Nanobody design against a bacterial DUF4406 domain-containing protein

Target sequence: MKIYIAGKITKCLNFKAKFGAAEEKLCAEGHIVMNPAVLPGRFDFDDYMHICYAMIDVCDAVYFLDNWQDSRGAKLEMEYSIASGKMVLFEAMQAENLGNMMI

Starting binder, numbered sequentially along the chain: QVQLQESGGGLVQAGGSLRLSCAASGSLFSNDILGWYRQAPGKQRELVAAILPSGRTDYANSVKGRFTISRDNAANTVYLQMNSLKPEDTAVYYCNVLRKLSPNIIKVYWGQGTQVTVSS

This is the structural model for those sequences.
């Protein structure tokens, strides 16, 4: 599958390592990975959201890191992924709790 | 592997009622999250009502007390009873299923939508 990685970047000291580890795992499983952590810094929040929504659009699934609920951007990407009919994947076992986390 | 078909939309005067139905072509699972969303022209699609696997129902603040979501497991059907309709409720209403394939995987299913128009 083509898979986008969603998780906390802002105020996350090791975000490049966390996204990189997820990318390595998913690539080893035979997926094509879209990793937004490689984007250059110094753009506005709305610029990143616009780019990242386009990245999600071309993917089959979105892979949510275990810290995604602490990120405004990743929470918006969850809403966008559901609205766009993307398969939702979790690094942690969170599928059973999704309804409670959204409402 | 589930297809969703909404029905029951139409034109209604303010203060009126409508009942939307969503028929599933396959079985609805007990651990599915079932929902109704709506999208008005120029707006983003928004959650209106959901039924959780526990049986708990949750509603958007704008519809609380007026709308009721329910399910009929024998009929594989989800309902939205809409009472005291307002012009602001005018939108395309979509049925949604969030299916837990595993502890780590959710598959998303959408219906085609049904138009609800509330005239003043």
């Amino acid at each position: 599958m083509k898979i986008y990685i969603a998780g906390k970047i802002t105020k996350c000291l090791n975000f490049k390592a966390k996204f990189g580890a997820a990318e390595e795992k998913l690539c080893a499983e035979g997926h094509i990975v879209m990793n937004p952590a490689v984007l250059p810094g110094r753009f506005d929040f709305d610029d990143y959201m616009h780019i990242c929504y386009a990245m999600i659009d071309v993917c089959d699934a979105v892979y949510f890191l275990d810290n995604w609920q602490d990120s405004r951007g990743a929470k918006l990407e969850m809403e966008y992924s559901i609205a766009s009919g993307k398969m939702v994947l979790f690094e942690a076992m969170q599928a059973e709790n999704l309804g409670n986390m959204m409402i | 592997q589930v297809q969703l078909q909404e029905s029951g939309g139409g034109l209604v005067q303010a203060g009126g009622s409508l009942r939307l139905s969503c028929a599933a072509s396959g079985s609805l699972f007990s651990n599915d999250i079932l929902g109704w969303y709506r999208q008005a022209p120029g707006k983003q699609r928004e959650l209106v009502a959901a039924i959780l696997p526990s049986g708990r129902t949750d509603y958007a603040n704008s519809v609380k007390g007026r709308f009721t979501i329910s399910r009929d497991n024998a009929a594989n059907t989800v309902y939205l009873q809409m009472n005291s309709l307002k012009p602001e409720d005018t939108a395309v209403y979509y049925c949604n299923v969030l299916r837990k394939l595993s502890p780590n995987i959710i598959k998303v299913y959408w219906g085609q939508g049904t138009q609800v128009t509330v005239s003043s």

All structures and binding outcomes here are computed predictions, not laboratory measurements.

Mutant 1. Against the starting binder, the L52A, D58R, P103G, I106V variant loses heavily on predicted affinity. In CDR3, G103 gives up proline's packing on target M93 and its backbone hydrogen bonds to target Q94 and A95, perhaps because glycine loosens the loop. V106 keeps the backbone bond to target V88 but trades target A95 for F90 and M102. In CDR2, A52 only grazes target G99, while R58 gains a salt bridge to target E79. No single edit can be blamed, and the starting binder remains the parent sequence.

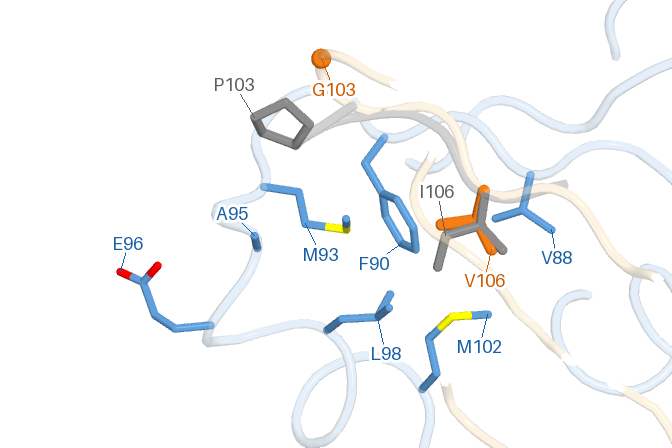
Binder edits I106V and P103G near target V88, F90, M93 and A95, with old side chains gray, new ones orange and target residues blue. In every panel, a dashed line is a polar contact in that particular model; the discussion ignores those that don't recur across predictions.

Mutant 2. For binding to the target, L28S with N104Q is predicted to be beneficial. Position 28, in CDR1, has no stable target contact either way. Q104 keeps the backbone pairing with target F90 and the packing on M93, shifts a hydrogen bond from the target's A92 backbone to that of E91, and adds packing on F90. Glutamine's longer reach is a plausible cause, though it is not isolated. Both edits enter the parent sequence.

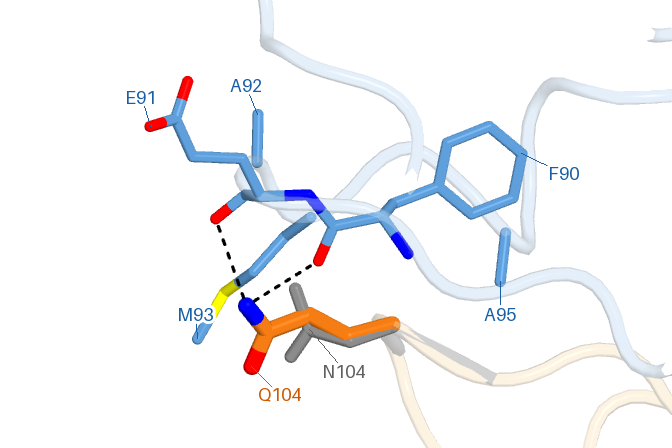
Binder edit N104Q beside target F90, E91, A92 and M93.

Mutant 3. The I33Q, L98F, K100R, Q104Y variant shows far poorer predicted binding. The model cannot place it reliably, so its new contacts are unknown. In the parent sequence, binder I33 in CDR1 brushes target G99, binder L98 in CDR3 packs on target I82 and M102, and K100 forms a salt bridge with target E96. Three edits add bulk to CDR3 and might crowd it, but their effects cannot be separated. All are dropped.

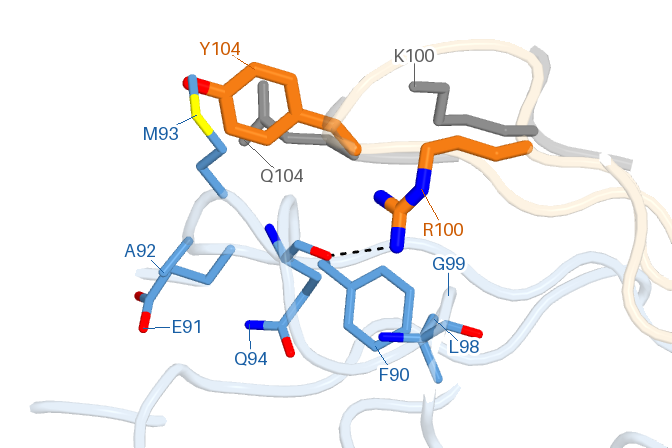
Binder edits Q104Y and K100R, with target F90 through Q94, L98 and G99.

Mutant 4. Predicted affinity class for V108A: severely compromised. Valine at this CDR3 position packs on target I82 and G85, where a helix gives way to a loop. Alanine only brushes I82, and a new contact between binder I106 and target F90 does not compensate. Removing two methyl groups probably leaves this hydrophobic spot underfilled, and V108 stays.

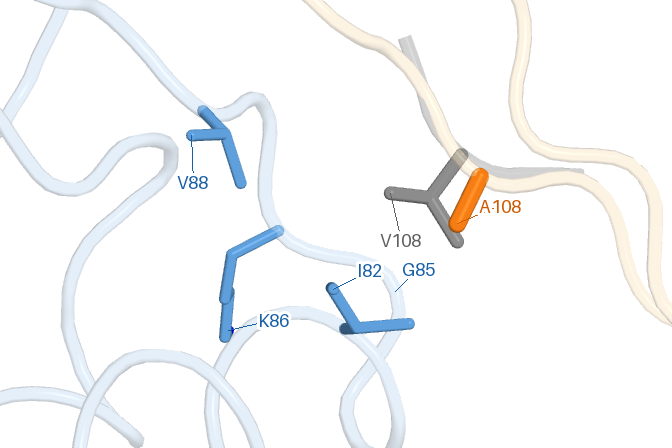
Binder edit V108A beside target I82, G85, K86 and V88.

Mutant 5. Comparing L98I, Q104Y, I105F and K107F with the parent sequence, predicted binding gives a large advantage to the parent. Y104 lies against target E91, A92 and M93, F105 keeps isoleucine's contacts with the target strand at M87 and L89, and F107 adds packing on M87. However, binder I98 leaves target I82 and M102 for target L98, V108 loses target G85, and framework W110 loses its hydrogen bond to the target's I82 backbone. The added aromatic packing may not repay the disturbance around I82. None is kept.

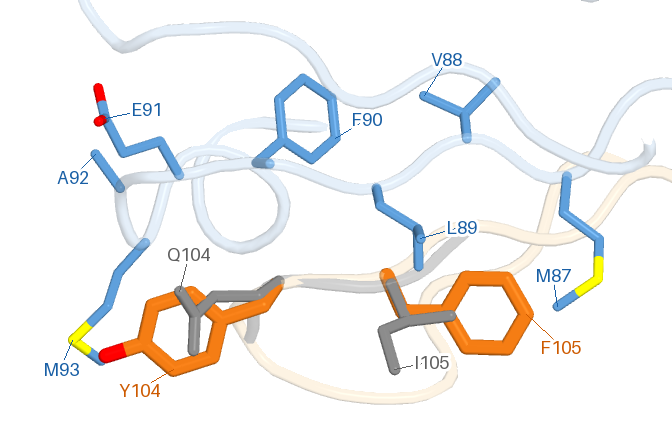
Binder edits Q104Y and I105F along target M87 through M93.

Mutant 6. Against the parent sequence, the K100R, Q104N variant loses badly on predicted affinity. No dependable complex emerges. Since N104 is present in the starting binder, suspicion falls on K100R, which also appears in mutant 3. Arginine keeps the positive charge, but its broad guanidinium group may not fit where lysine meets target A95 and E96. That remains an inference, and both edits are discarded.

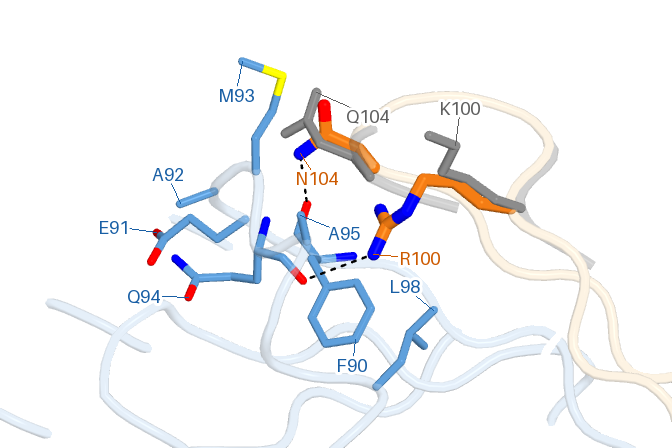
Binder edits Q104N and K100R, with target F90 through A95 and L98.

Mutant 7. For binding to the target, the set K100E, Q104L, I105R and I106M is predicted to be very harmful. The binding mode is again unresolved. In the parent's geometry, E100 would face the like charge of target E96, and R105 would put a charge on hydrophobic target M87 and L89. L104 has no side-chain hydrogen bonding, and M106 replaces a strand-favoring isoleucine that packs on target A95 and L98. Any of these could contribute, and the parent sequence stands.

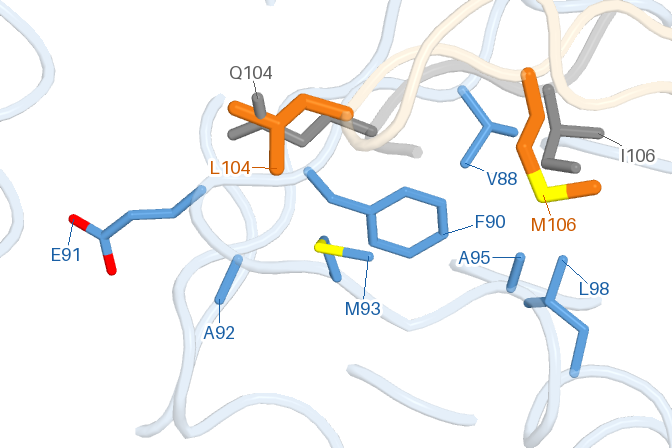
Binder edits Q104L and I106M near target V88, F90, M93, A95 and L98.

Mutant 8. The D58R variant shows better predicted binding. Both side chains pack on the target's terminal residue, I103, and the only new contact is between binder I33 and target G99. A positive charge may suit the nearby chain-end carboxylate and target E79 better than aspartate does, although the salt bridge of mutant 1 is not seen here. R58 joins the parent sequence, showing that an unsuccessful combination can contain a useful edit.

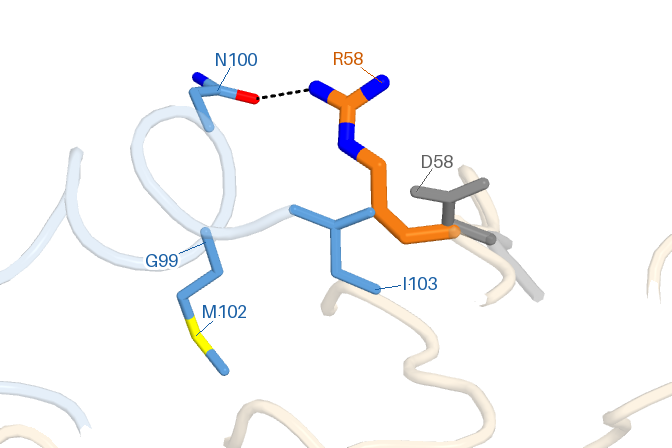
Binder edit D58R beside target G99, N100, M102 and I103.

Mutant 9. Predicted affinity class for Q104L: strongly compromised. This edit alone leaves the model unable to settle on a complex, so it could account for mutant 7. Leucine cannot make glutamine's side-chain hydrogen bonds to the target's F90 and E91 backbone. Yet tyrosine in mutant 5 docks without them, so leucine's shape or wholly nonpolar character may also matter. Q104 is retained.

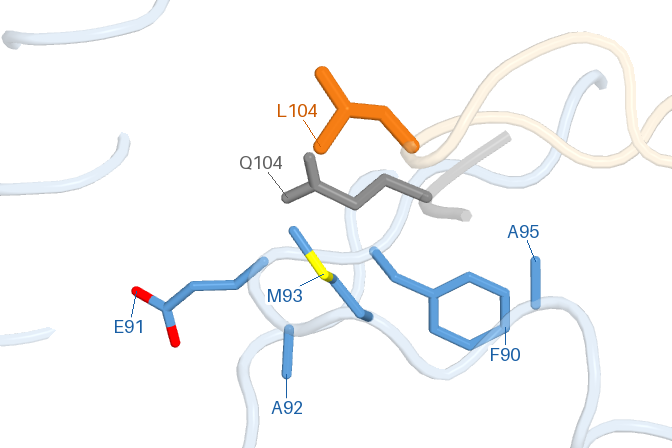
Binder edit Q104L laid onto the earlier design's pose, beside target F90 through M93 and A95.

Mutant 10. K100A versus the parent sequence is roughly a tie in predicted binding. Alanine keeps the packing on target A95 and gives up the contact with E96. The lysine's charge therefore seems to contribute little, as is common for exposed, flexible side chains. The edit is not adopted at this step.

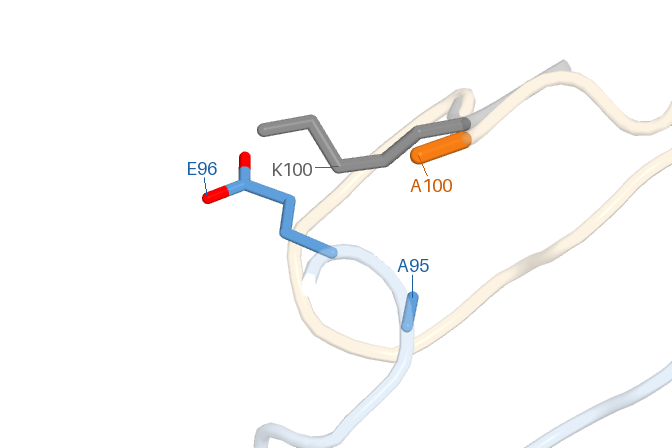
Binder edit K100A beside target A95 and E96.

Mutant 11. Against the parent sequence, the S102D, K107S variant loses on predicted affinity. Before and after, these CDR3 positions only skim target A95 and M87, respectively. R58 gains a hydrogen bond to the target's I103 backbone, while I33 loses target G99. The contacts explain little, though both edits make the loop more negative near an acidic stretch of the target. Neither is carried forward.

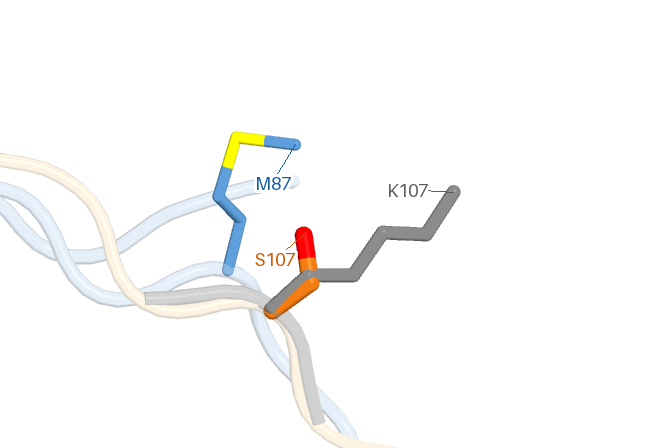
Binder edit K107S beside target M87.

Mutant 12. For binding to the target, V108L is predicted to be highly detrimental. Leucine still packs on target I82 but loses G85. Binder W110 also loses its hydrogen bond to I82 and its packing on target I82 and A83, suggesting that the longer side chain pushes this edge of the binder away. With alanine also disfavored, the spot appears to need a close fit, and valine stays.

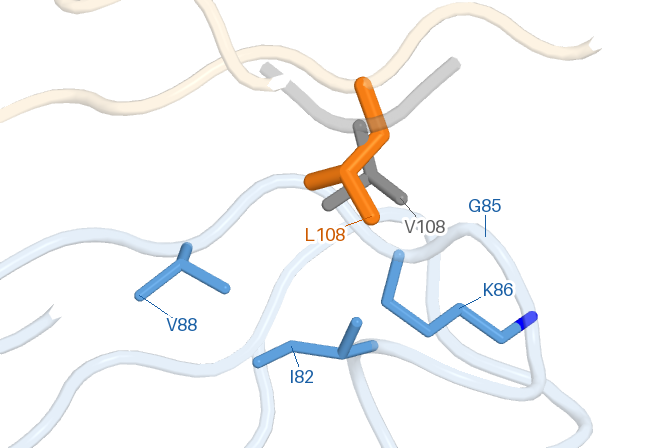
Binder edit V108L beside target I82, G85, K86 and V88.

Mutant 13. The V108P variant shows poorer predicted binding, though the loss is milder than with alanine or leucine. Proline keeps target G85 and reaches K86 but leaves I82. Its similar size may preserve part of valine's fit, while its ring constrains the backbone. It is not kept.

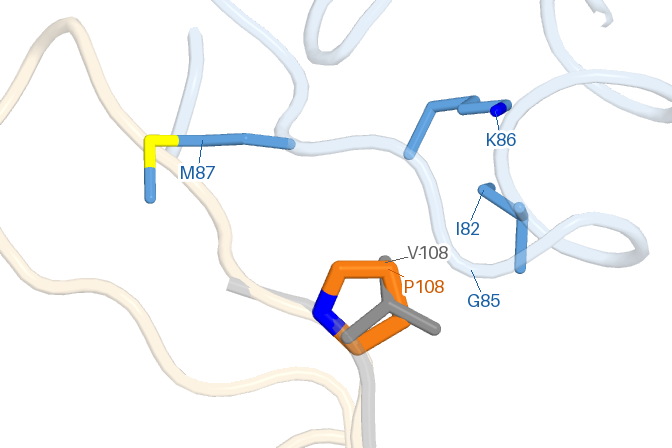
Binder edit V108P beside target I82, G85, K86 and M87.

Mutant 14. Predicted affinity class for Y59F: essentially unaltered. This CDR2 tyrosine only grazes target I103, and phenylalanine makes no lasting contact. The hydroxyl seems to matter little at the rim of the interface, and the parent sequence keeps Y59.

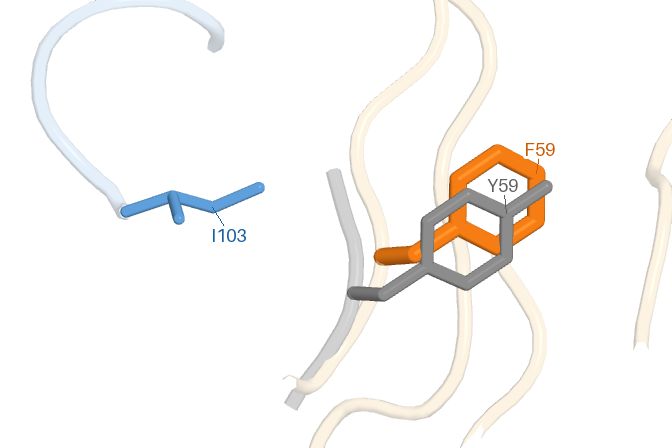
Binder edit Y59F beside target I103.

Mutant 15. Setting L52P with V108S against the parent sequence, the predicted binding advantage goes to the parent. P52 retains only a light touch on target G99, and small, polar S108 does the same on target I82. Binder R58 loses target I103, binder L98 loses target M102, and W110 loses its hydrogen bond. New contacts, including framework Y37 on target A83, do not make up the difference. Both edits reduce hydrophobic packing, a likely cause, and both are dropped.

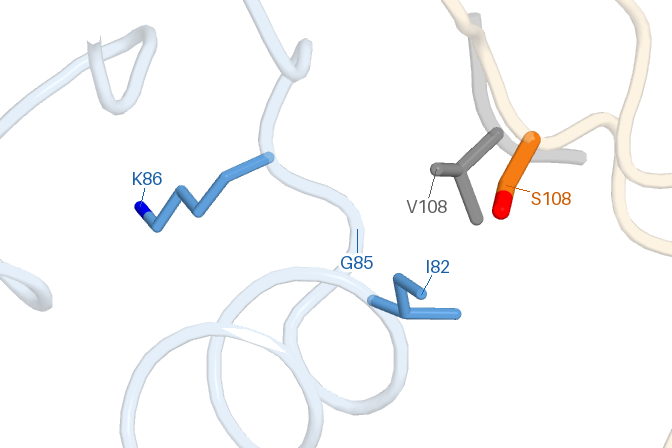
Binder edit V108S beside target I82, G85 and K86.

Mutant 16. Against the parent sequence, the L52I, S54D, K100A, Q104Y variant wins on predicted affinity. I52 packs on target I103 as well as G99, D54 in CDR2 brushes target N100, and A100 keeps target A95. Y104 preserves the backbone pairing with target F90 and exchanges glutamine's side-chain hydrogen bonds for packing on target E91, A92 and M93. Binder I33 gains target M102 and Y37 gains target A83, while R58's packing on target I103, V108's on target I82 and W110's hydrogen bond are lost. Broader packing may explain the gain, but no edit can take sole credit, and K100A alone is about neutral. All four enter the parent sequence.

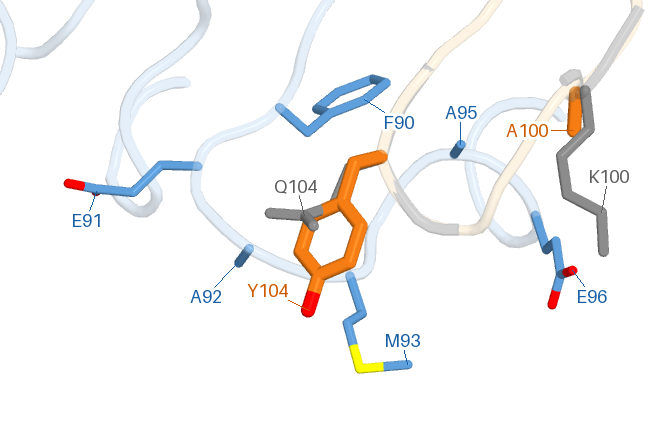
Binder edits Q104Y and K100A, with target F90 through M93, A95 and E96.

Mutant 17. For binding to the target, S102Y is predicted to be very damaging. Serine only just reaches target A95, yet with tyrosine the model finds no reliable arrangement. A large ring may disturb the turn that presents binder P103 and Y104, although no contacts are available to confirm this. S102 stays.

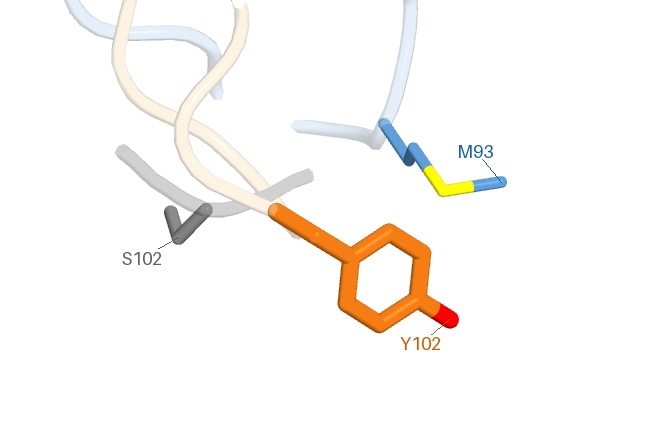
Binder edit S102Y near target M93.

Mutant 18. The R58I, L98G, I105P, I106W variant shows much poorer predicted binding. Its placement is uncertain, so only the parent's contacts offer clues. There, R58 forms a salt bridge with target E79 and a hydrogen bond to the target's M102 backbone, neither possible for an isoleucine side chain. G98 removes the side chain that packs on target I82 and M102. P105 may distort the strand pairing, and W106 may be too large for the space among target V88, A95 and L98. None is adopted.

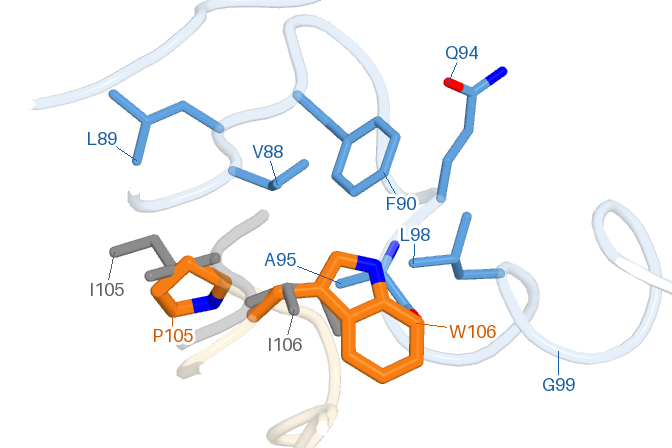
Binder edits I106W and I105P laid onto the earlier design's pose, near target V88, L89, F90, A95 and L98.

The best design is mutant 16, carrying L28S, L52I, S54D, D58R, K100A and N104Y relative to the start. Its predicted binding is far better than the starting binder's, and its interface is modelled with confidence.

Final binder sequence: QVQLQESGGGLVQAGGSLRLSCAASGSSFSNDILGWYRQAPGKQRELVAAIIPDGRTRYANSVKGRFTISRDNAANTVYLQMNSLKPEDTAVYYCNVLRALSPYIIKVYWGQGTQVTVSS

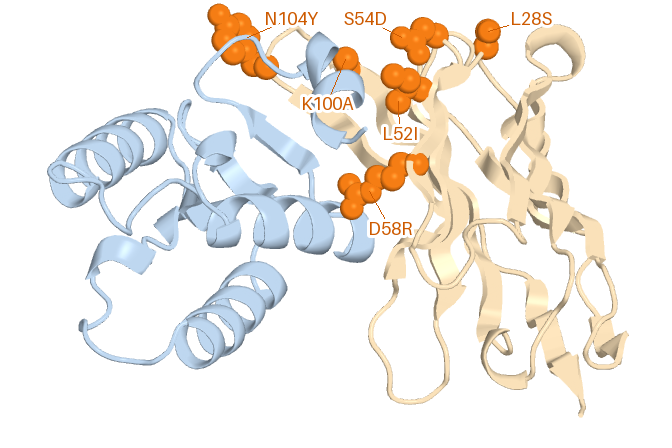
The whole final complex, with the target pale blue, the binder pale orange and side chains that differ from the start as orange spheres.

The predictions favor a binder whose CDR3 pairs with the target's V88 to F90 strand through the backbone of positions 104 and 106, with binder P103 bonding to the backbone of target Q94 and A95. Around this core they favor moderately sized hydrophobic side chains: binder I105 on target M87 and L89, binder I106 on target V88, A95 and L98, and binder L98 on target I82 and M102. These residues change only in combinations, so their individual importance is inferred. The evidence is firmer at binder 108, beside target G85, where valine outperforms every replacement tried. Binder 104 accepts asparagine, glutamine or tyrosine, while 100 needs no more than alanine.

At the target's C-terminal end, the predictions favor arginine over aspartate at binder 58, within reach of target E79. They also support aliphatic packing from binder 33 and 52 around target G99, with binder R56 hydrogen bonding to target N100. Framework Y37 and W110 cover target A83. The binder changes to avoid are leucine at 104, tyrosine at 102 and replacement of V108, with more tentative warnings against arginine at 100 and added negative charge in CDR3.